# Tuning a minibinder against a bacterial four-helix bundle protein

The surface this binder covers is mostly helical. It combines a stretch of the target near the C-terminus, rich in arginine and carrying exposed methionines, with a short segment near the N-terminus. The target is a bacterial four-helix bundle protein, and the binder has 63 residues.

Target sequence: MQEERRSISSYRDLVVWNAAVDLAVNCYDITTRFPAHELYGMTSQIRRSSTSIAANIAEGHGRESTGAFIQFLRIAQGSLKELETHMVISGRVGLIGQQEMDDILMKASHIGKMLRSMTRSLQRRTS

Starting binder: MDIEEEFSELLDELYFYGGDKEALEDIAKKIADFFSKFSREELYEIFAEDDLDIIYEYAKENR

Predicted structure:
């Protein structure tokens, strides 16, 4: 018996949104230890890029069309790559340790895989 | 149901309902059942590595 596709009920049901929120929370925690002179530098950049991932996923879910949803998933992917870059830089300049950087990059890689997979799934359905 | 349709439906269910704890528990059981029917080698020949990597995380249980 073929299983019926469920209707979307809330952006909070999206596994990728929950993962992105968790990543943003981790980024807030890590940046609390950054020096005060980074408050408007790397601290601000990391917090902005990390929260943008979840925000764009939620925005896309609220759109009327699948094409618009895909567009926002791609925007979220851009924010994810920006965050990864900030993490690499933060590690190289000594703002975070290697293990902290690697942990965040692994979680970011996971979200990236989900964003790509969701985009493919949505594109298949519109074809 | 062919293997590609079943896999696609599992991914959709995971992505759109997997944020709910009770739904995720049910989805994880369906994923484990899917992997009991097909070898890892068969799946990696057919499906994208990224898709399988994600799904395998939800199939990890005491097996």
């Amino acid at each position: 018996m073929q299983e019926e596709r469920r209707s979307i009920s809330s952006y909070r049901d999206l596994v990728v949104w929950n993962a992105a929120v968790d990543l943003a929370v981790n980024c807030y925690d890590i940046t609390t230890r950054f020096p005060a002179h980074e408050l408007y530098g790397m601290t601000s950049q990391i917090r902005r890029s990390s929260t943008s991932i979840a925000a764009n996923i939620a925005e896309g879910h609220g759109r009327e069309s699948t094409g618009a949803f895909i567009q926002f998933l791609r925007i979220a992917q851009g924010s994810l790559k920006e965050l990864e870059t900030h993490m690499v830089i933060s590690g190289r300049v000594g703002l975070i340790g290697q293990q902290e950087m690697d942990d965040i990059l692994m979680k970011a890689s996971h979200i990236g895989k989900m964003l790509r997979s969701m985009t493919r799934s949505l594109q298949r359905r519109t074809s | 149901m062919d293997i590609e349709e079943e896999f696609s439906e599992l991914l959709d269910e995971l992505y759109f309902y997997g944020g709910d704890k009770e739904a995720l528990e049910d989805i994880a059981k369906k994923i484990a059942d899917f992997f009991s029917k097909f070898s890892r080698e068969e799946l990696y020949e057919i499906f994208a590595e990224d898709d399988l990597d994600i799904i395998y995380e939800y199939a990890k249980e005491n097996r």

All structures and outcomes described here are computed predictions that no experiment has verified. Each variant is made from the best design so far and compared with it. Residues belong to the binder unless marked as the target's.

## Glu13Pro + Tyr17Phe + Asp51Gln

This variant is predicted to perform far worse than the starting design, and cannot be placed reliably on the target. Tyr17 had hydrogen-bonded to the backbone of target Ser7, and Asp51 had engaged target Ser117 and Arg120. Removing a hydroxyl, removing a charge and putting proline in helix 1 could each do harm.

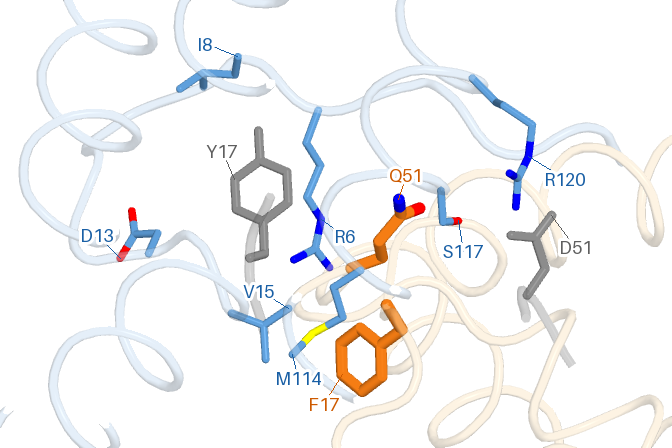
Tyr17Phe and Asp51Gln, laid onto the earlier pose near target Arg6, Ser117 and Arg120, with old side chains gray, new ones orange and target residues blue. Throughout, dashed lines are the polar contacts of just the one model drawn; the text goes by what most predictions agree on, which may be fewer bonds.

## Tyr17Lys + Ile54Val

Once these substitutions are introduced, the modelled interaction is about as strong as before. Lys17 gives up the hydrogen bond to target Ser7 and only grazes target Asp13, while the smaller Val54 still rests against target Lys113 and Met114. The pair is tolerated but is not carried forward.

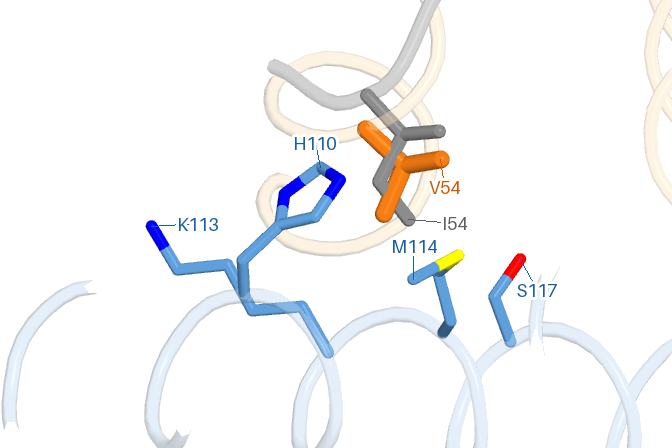
Ile54Val beside target Lys113 and Met114.

## Gly19Gln + Lys30Val

Predicted binding deteriorates sharply, leaving no dependable pose. Lys30 in helix 2 had no steady contact, whereas Gly19, in a loop, made a backbone hydrogen bond with target Asp13. A side chain may disturb that close approach, though this pair cannot establish it.

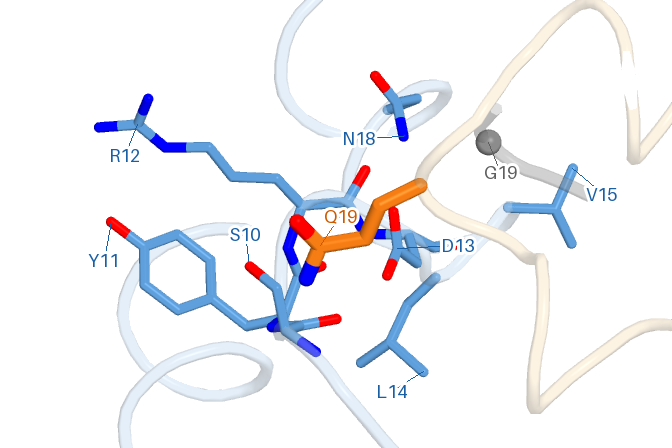
Gly19Gln, laid onto the earlier pose near target Asp13 and Val15.

## Glu5Tyr + Ile54Phe + Glu57Asp

With these substitutions, predicted binding gets worse and the pose becomes uncertain. Glu5 had no steady partner. In helix 4, phenylalanine may be too bulky against target Lys113 and Met114, and aspartate may be too short to keep Glu57's hydrogen bond to target His110.

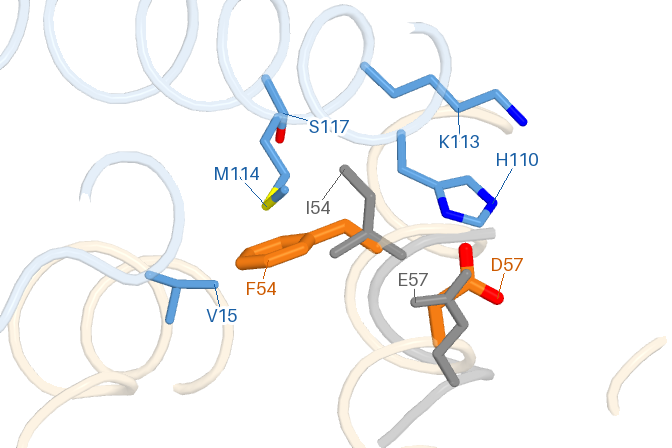
Ile54Phe and Glu57Asp near target His110, Lys113 and Met114.

## Glu9Asp + Asp12Leu + Asp50Gly

The resulting design is expected to be a far looser binder, with no well-defined placement. Glu9 made no lasting contact, but Asp12 and Asp50 formed salt bridges with target Arg125 and Arg116, respectively. Stripping acids from opposite such a basic surface is a plausible cause.

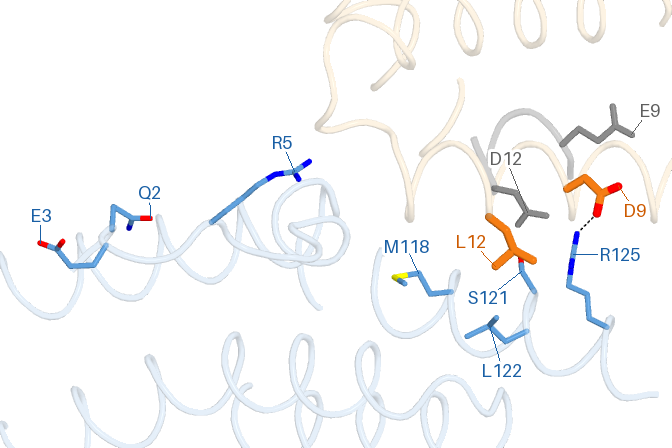
Asp12Leu and Glu9Asp near target Arg5, Ser121 and Arg125.

## Glu13Pro

Alone, this substitution is predicted to perform far worse, and the pose is unresolved. Glu13 had no steady target contact, so the damage is probably structural: proline lacks the backbone NH that helix 1 needs. It could by itself account for the first variant's result.

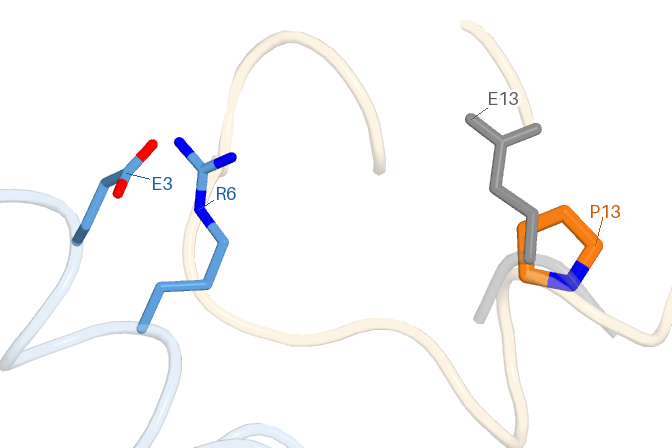
Glu13Pro near target Glu3 and Arg6.

## Tyr17Gln + Tyr58Trp

Once this pair is introduced, the computed interaction weakens and the binder's position is unclear. Tyr17 had bonded to target Ser7, and Tyr58 had brushed target Val15. Since an earlier variant tolerated losing Tyr17, suspicion leans toward the bulky tryptophan.

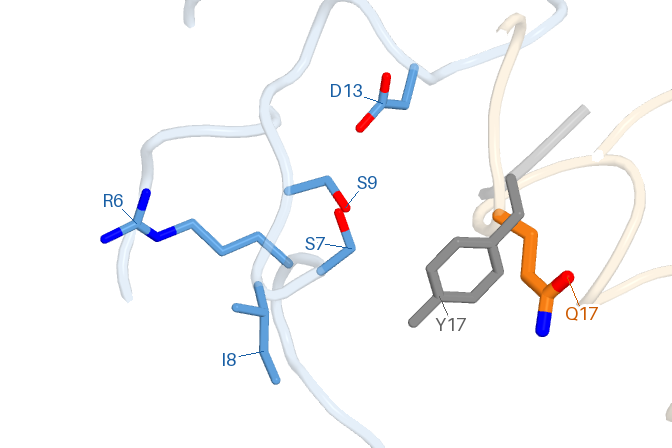
Tyr17Gln near target Arg6, Ser7 and Asp13.

## Ser8Gln + Gly19Lys + Ala23Gln

Modelled binding declines, and no trustworthy pose emerges. Ser8 had hydrogen-bonded to target Arg124, while Ala23 had no steady contact. Gly19 again acquires a side chain where the backbone meets target Asp13, but the effects cannot be separated.

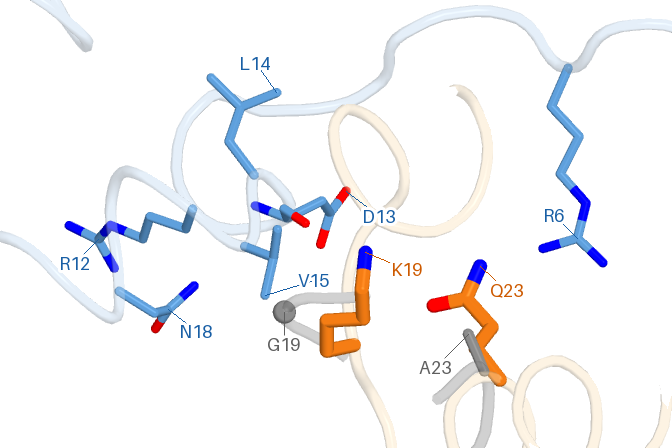
Gly19Lys and Ala23Gln, laid onto the earlier pose near target Arg12, Asp13 and Val15.

## Leu11Thr + Gly19Met + Asp53Gln

Here predicted binding gets much worse, without a settled pose. Leu11 had only skimmed target Ser117, though threonine may suit its helix less well. The variant also replaces the loop glycine and removes the charge that paired Asp53 with target Lys113.

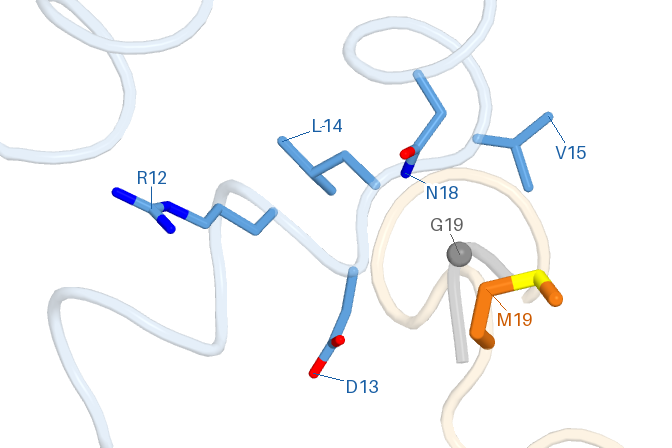
Gly19Met near target Asp13 and Val15.

## Ser8Arg + Tyr15His

This design is predicted to be a far tighter binder, and becomes the best design so far. His15 keeps the tyrosine's backbone hydrogen bond with target Val15, its hydrogen bond to target Ser117 and its contact with target Met118. The smaller ring now lies against target Met114 instead of Val15. Arg8 trades a hydrogen bond for packing against target Arg124, despite their like charges. A better fit at position 15 is a reasonable explanation, but neither substitution is tested alone.

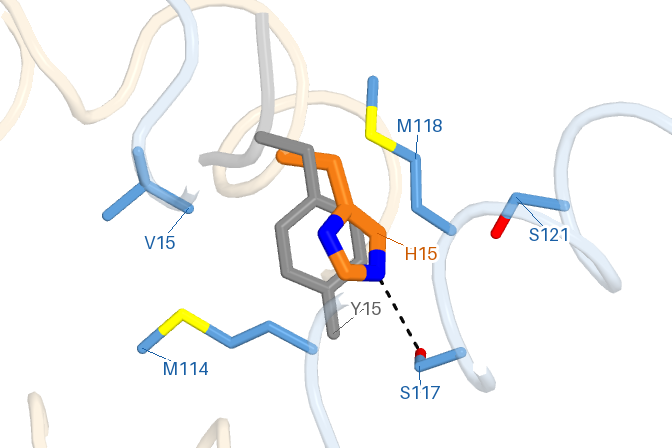
Tyr15His among target Val15, Met114, Ser117 and Met118.

## Gly19Val

This variant is predicted to perform far worse than the new best design, with no reliable pose. The loss belongs to position 19 alone. Glycine's small size and backbone freedom probably let the loop reach target Asp13, consistent with the earlier replacements here.

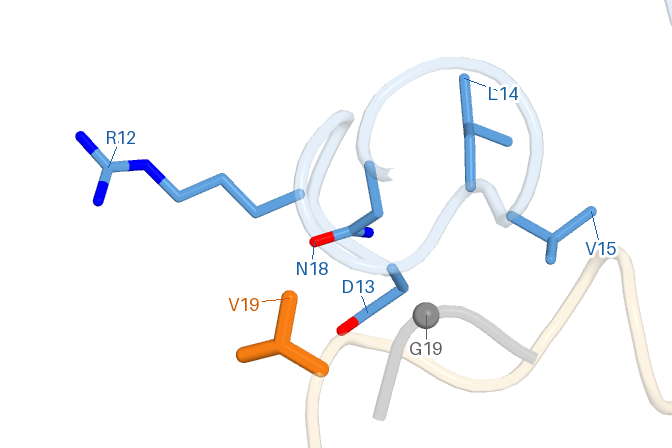
Gly19Val, laid onto the earlier pose near target Asp13 and Val15.

## His15Glu + Phe16Leu

Once both rings are replaced, the modelled interaction weakens greatly and the placement becomes doubtful. Phe16 had nestled against target Leu14, Met118, Leu122 and Arg125. Leucine may underfill that site, and glutamate would bring a charge against the target methionines that His15 covered.

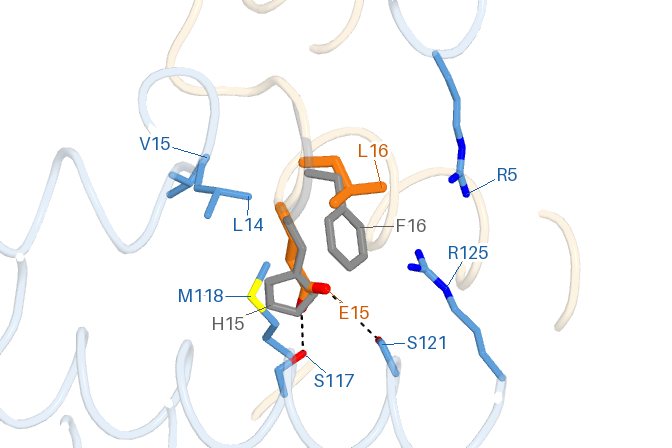
His15Glu and Phe16Leu near target Leu14, Ser117, Met118 and Arg125.

## Phe16Pro

Predicted binding deteriorates steeply, and the pose is again indeterminate. Proline removes the ring that covered target Leu14 and Met118 and may also distort the end of helix 1, so both packing and backbone shape could be responsible.

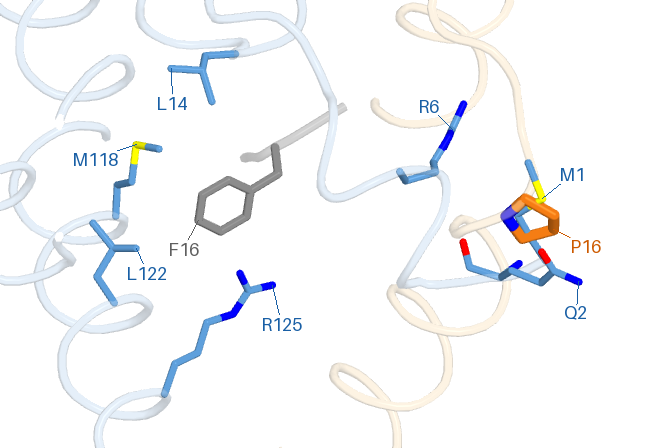
Phe16Pro, laid onto the earlier pose near target Leu14, Met118 and Leu122.

## Asp12Leu + Tyr58Met

With this pair, computed binding gets worse. Leu12 leans on target Arg125 but cannot reproduce aspartate's salt bridge to it or the hydrogen bond to target Ser121. Met58 loses touch with target Val15, and His15 with target Met114. The lost polar bonds are a likely contributor.

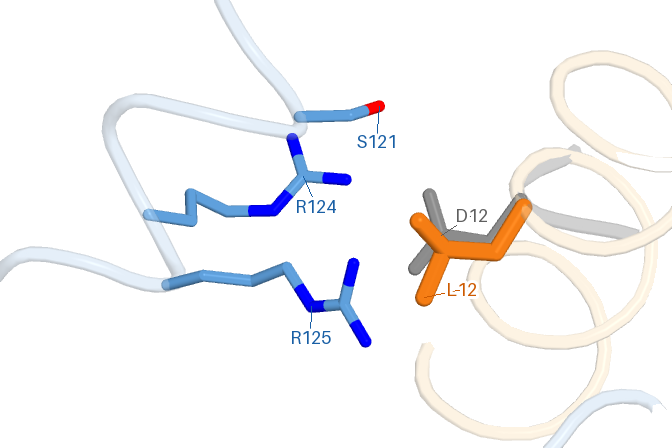
Asp12Leu beside target Ser121, Arg124 and Arg125.

## Tyr17Leu + Gly18His + Gly19His

The result is expected to be a much looser binder. Leu17, like the tyrosine, makes only glancing contact. His18 hydrogen-bonds to target Asp13 and His19 touches target Val15, but the glycines' backbone bonds to target Asp13 disappear. So do His15's backbone bond to target Val15 and Phe16's contact with target Leu14. New side-chain contacts apparently cannot make up for the lost backbone pairing.

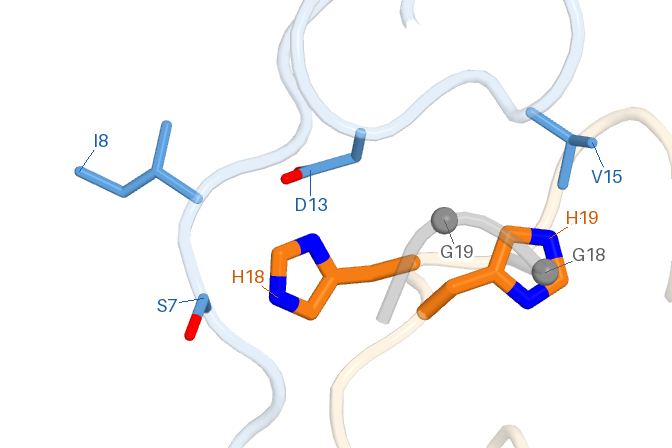
Gly18His and Gly19His near target Ser7, Asp13 and Val15, with the old binder laid onto the new pose.

## Tyr58Phe

This variant is predicted to perform better and becomes the best design so far. Without the hydroxyl, residue 58 no longer holds steady contact with target Val15. Asp20 comes to rest against target Asp13, while Gly18 loses its backbone bond there. These contacts do not readily explain the gain.

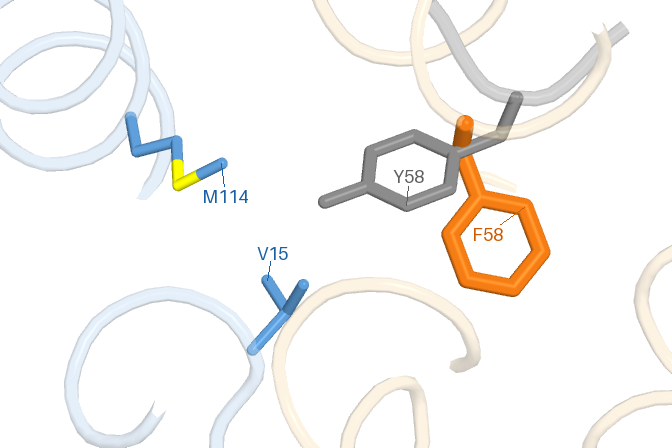
Tyr58Phe near target Val15 and Met114.

## Arg8His + Ala48Pro + Glu57Gln

Once these substitutions are introduced, the predicted interaction strengthens, and all three are kept. His8 still lies against target Arg124 but without arginine's full positive charge, which may relieve repulsion. Pro48, in a loop, grazes target Arg120 as alanine did, and Gln57 keeps the contact with target His110. None can be credited individually.

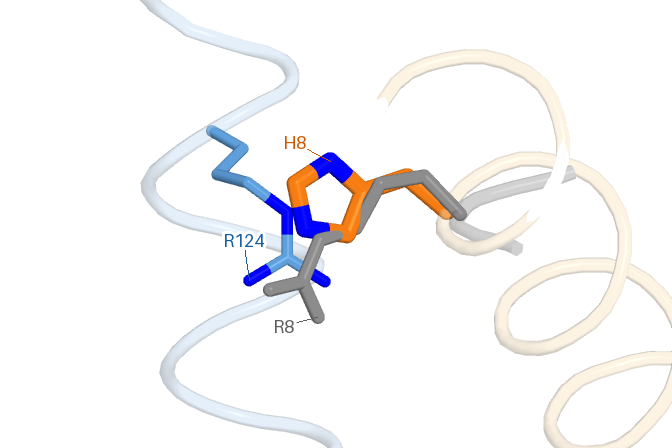
Arg8His beside target Arg124.

## What this target wants from a binder

The best design overall carries Ser8His + Tyr15His + Ala48Pro + Glu57Gln + Tyr58Phe. It is predicted to bind far better than the starting design, with a confidently modelled interface.

Final binder: MDIEEEFHELLDELHFYGGDKEALEDIAKKIADFFSKFSREELYEIFPEDDLDIIYQFAKENR

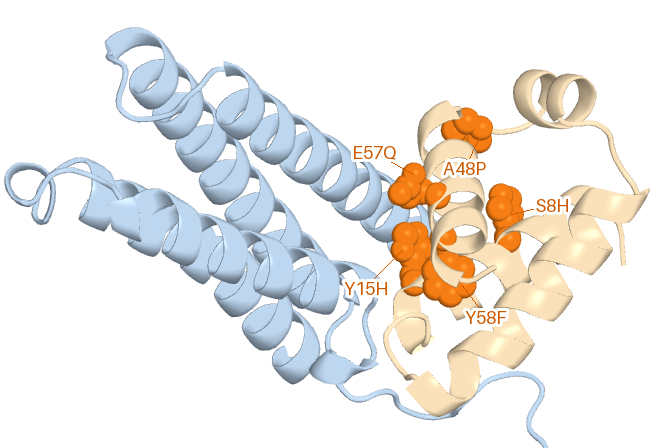
The final complex, with the target pale blue, the binder pale orange and the side chains that differ from the start as orange spheres.

The predictions favor rings at the center of the interface: histidine at 15 against target Met114, Ser117 and Met118, and phenylalanine at 16 against target Leu14, Met118 and Arg125. Beside them, backbone hydrogen bonds join His15 to target Val15 and Gly19 to target Asp13. Position 19 should stay glycine, as every variant replacing it fares worse.

Along helix 4, the favored designs keep Asp50, Asp51 and Asp53 opposite target Arg116, Arg120 and Lys113, respectively, with a medium-sized aliphatic residue at 54. In helix 1, Asp12 supplies a hydrogen bond to target Ser121. These acids are only ever replaced in combination, so their individual worth is inferred. At the edges, the predictions favor phenylalanine at 58 and are compatible with histidine at 8 and glutamine at 57.

They argue against proline at 13 or 16 in helix 1, bulky side chains in the glycine loop, and removal of the acids facing the target's basic residues.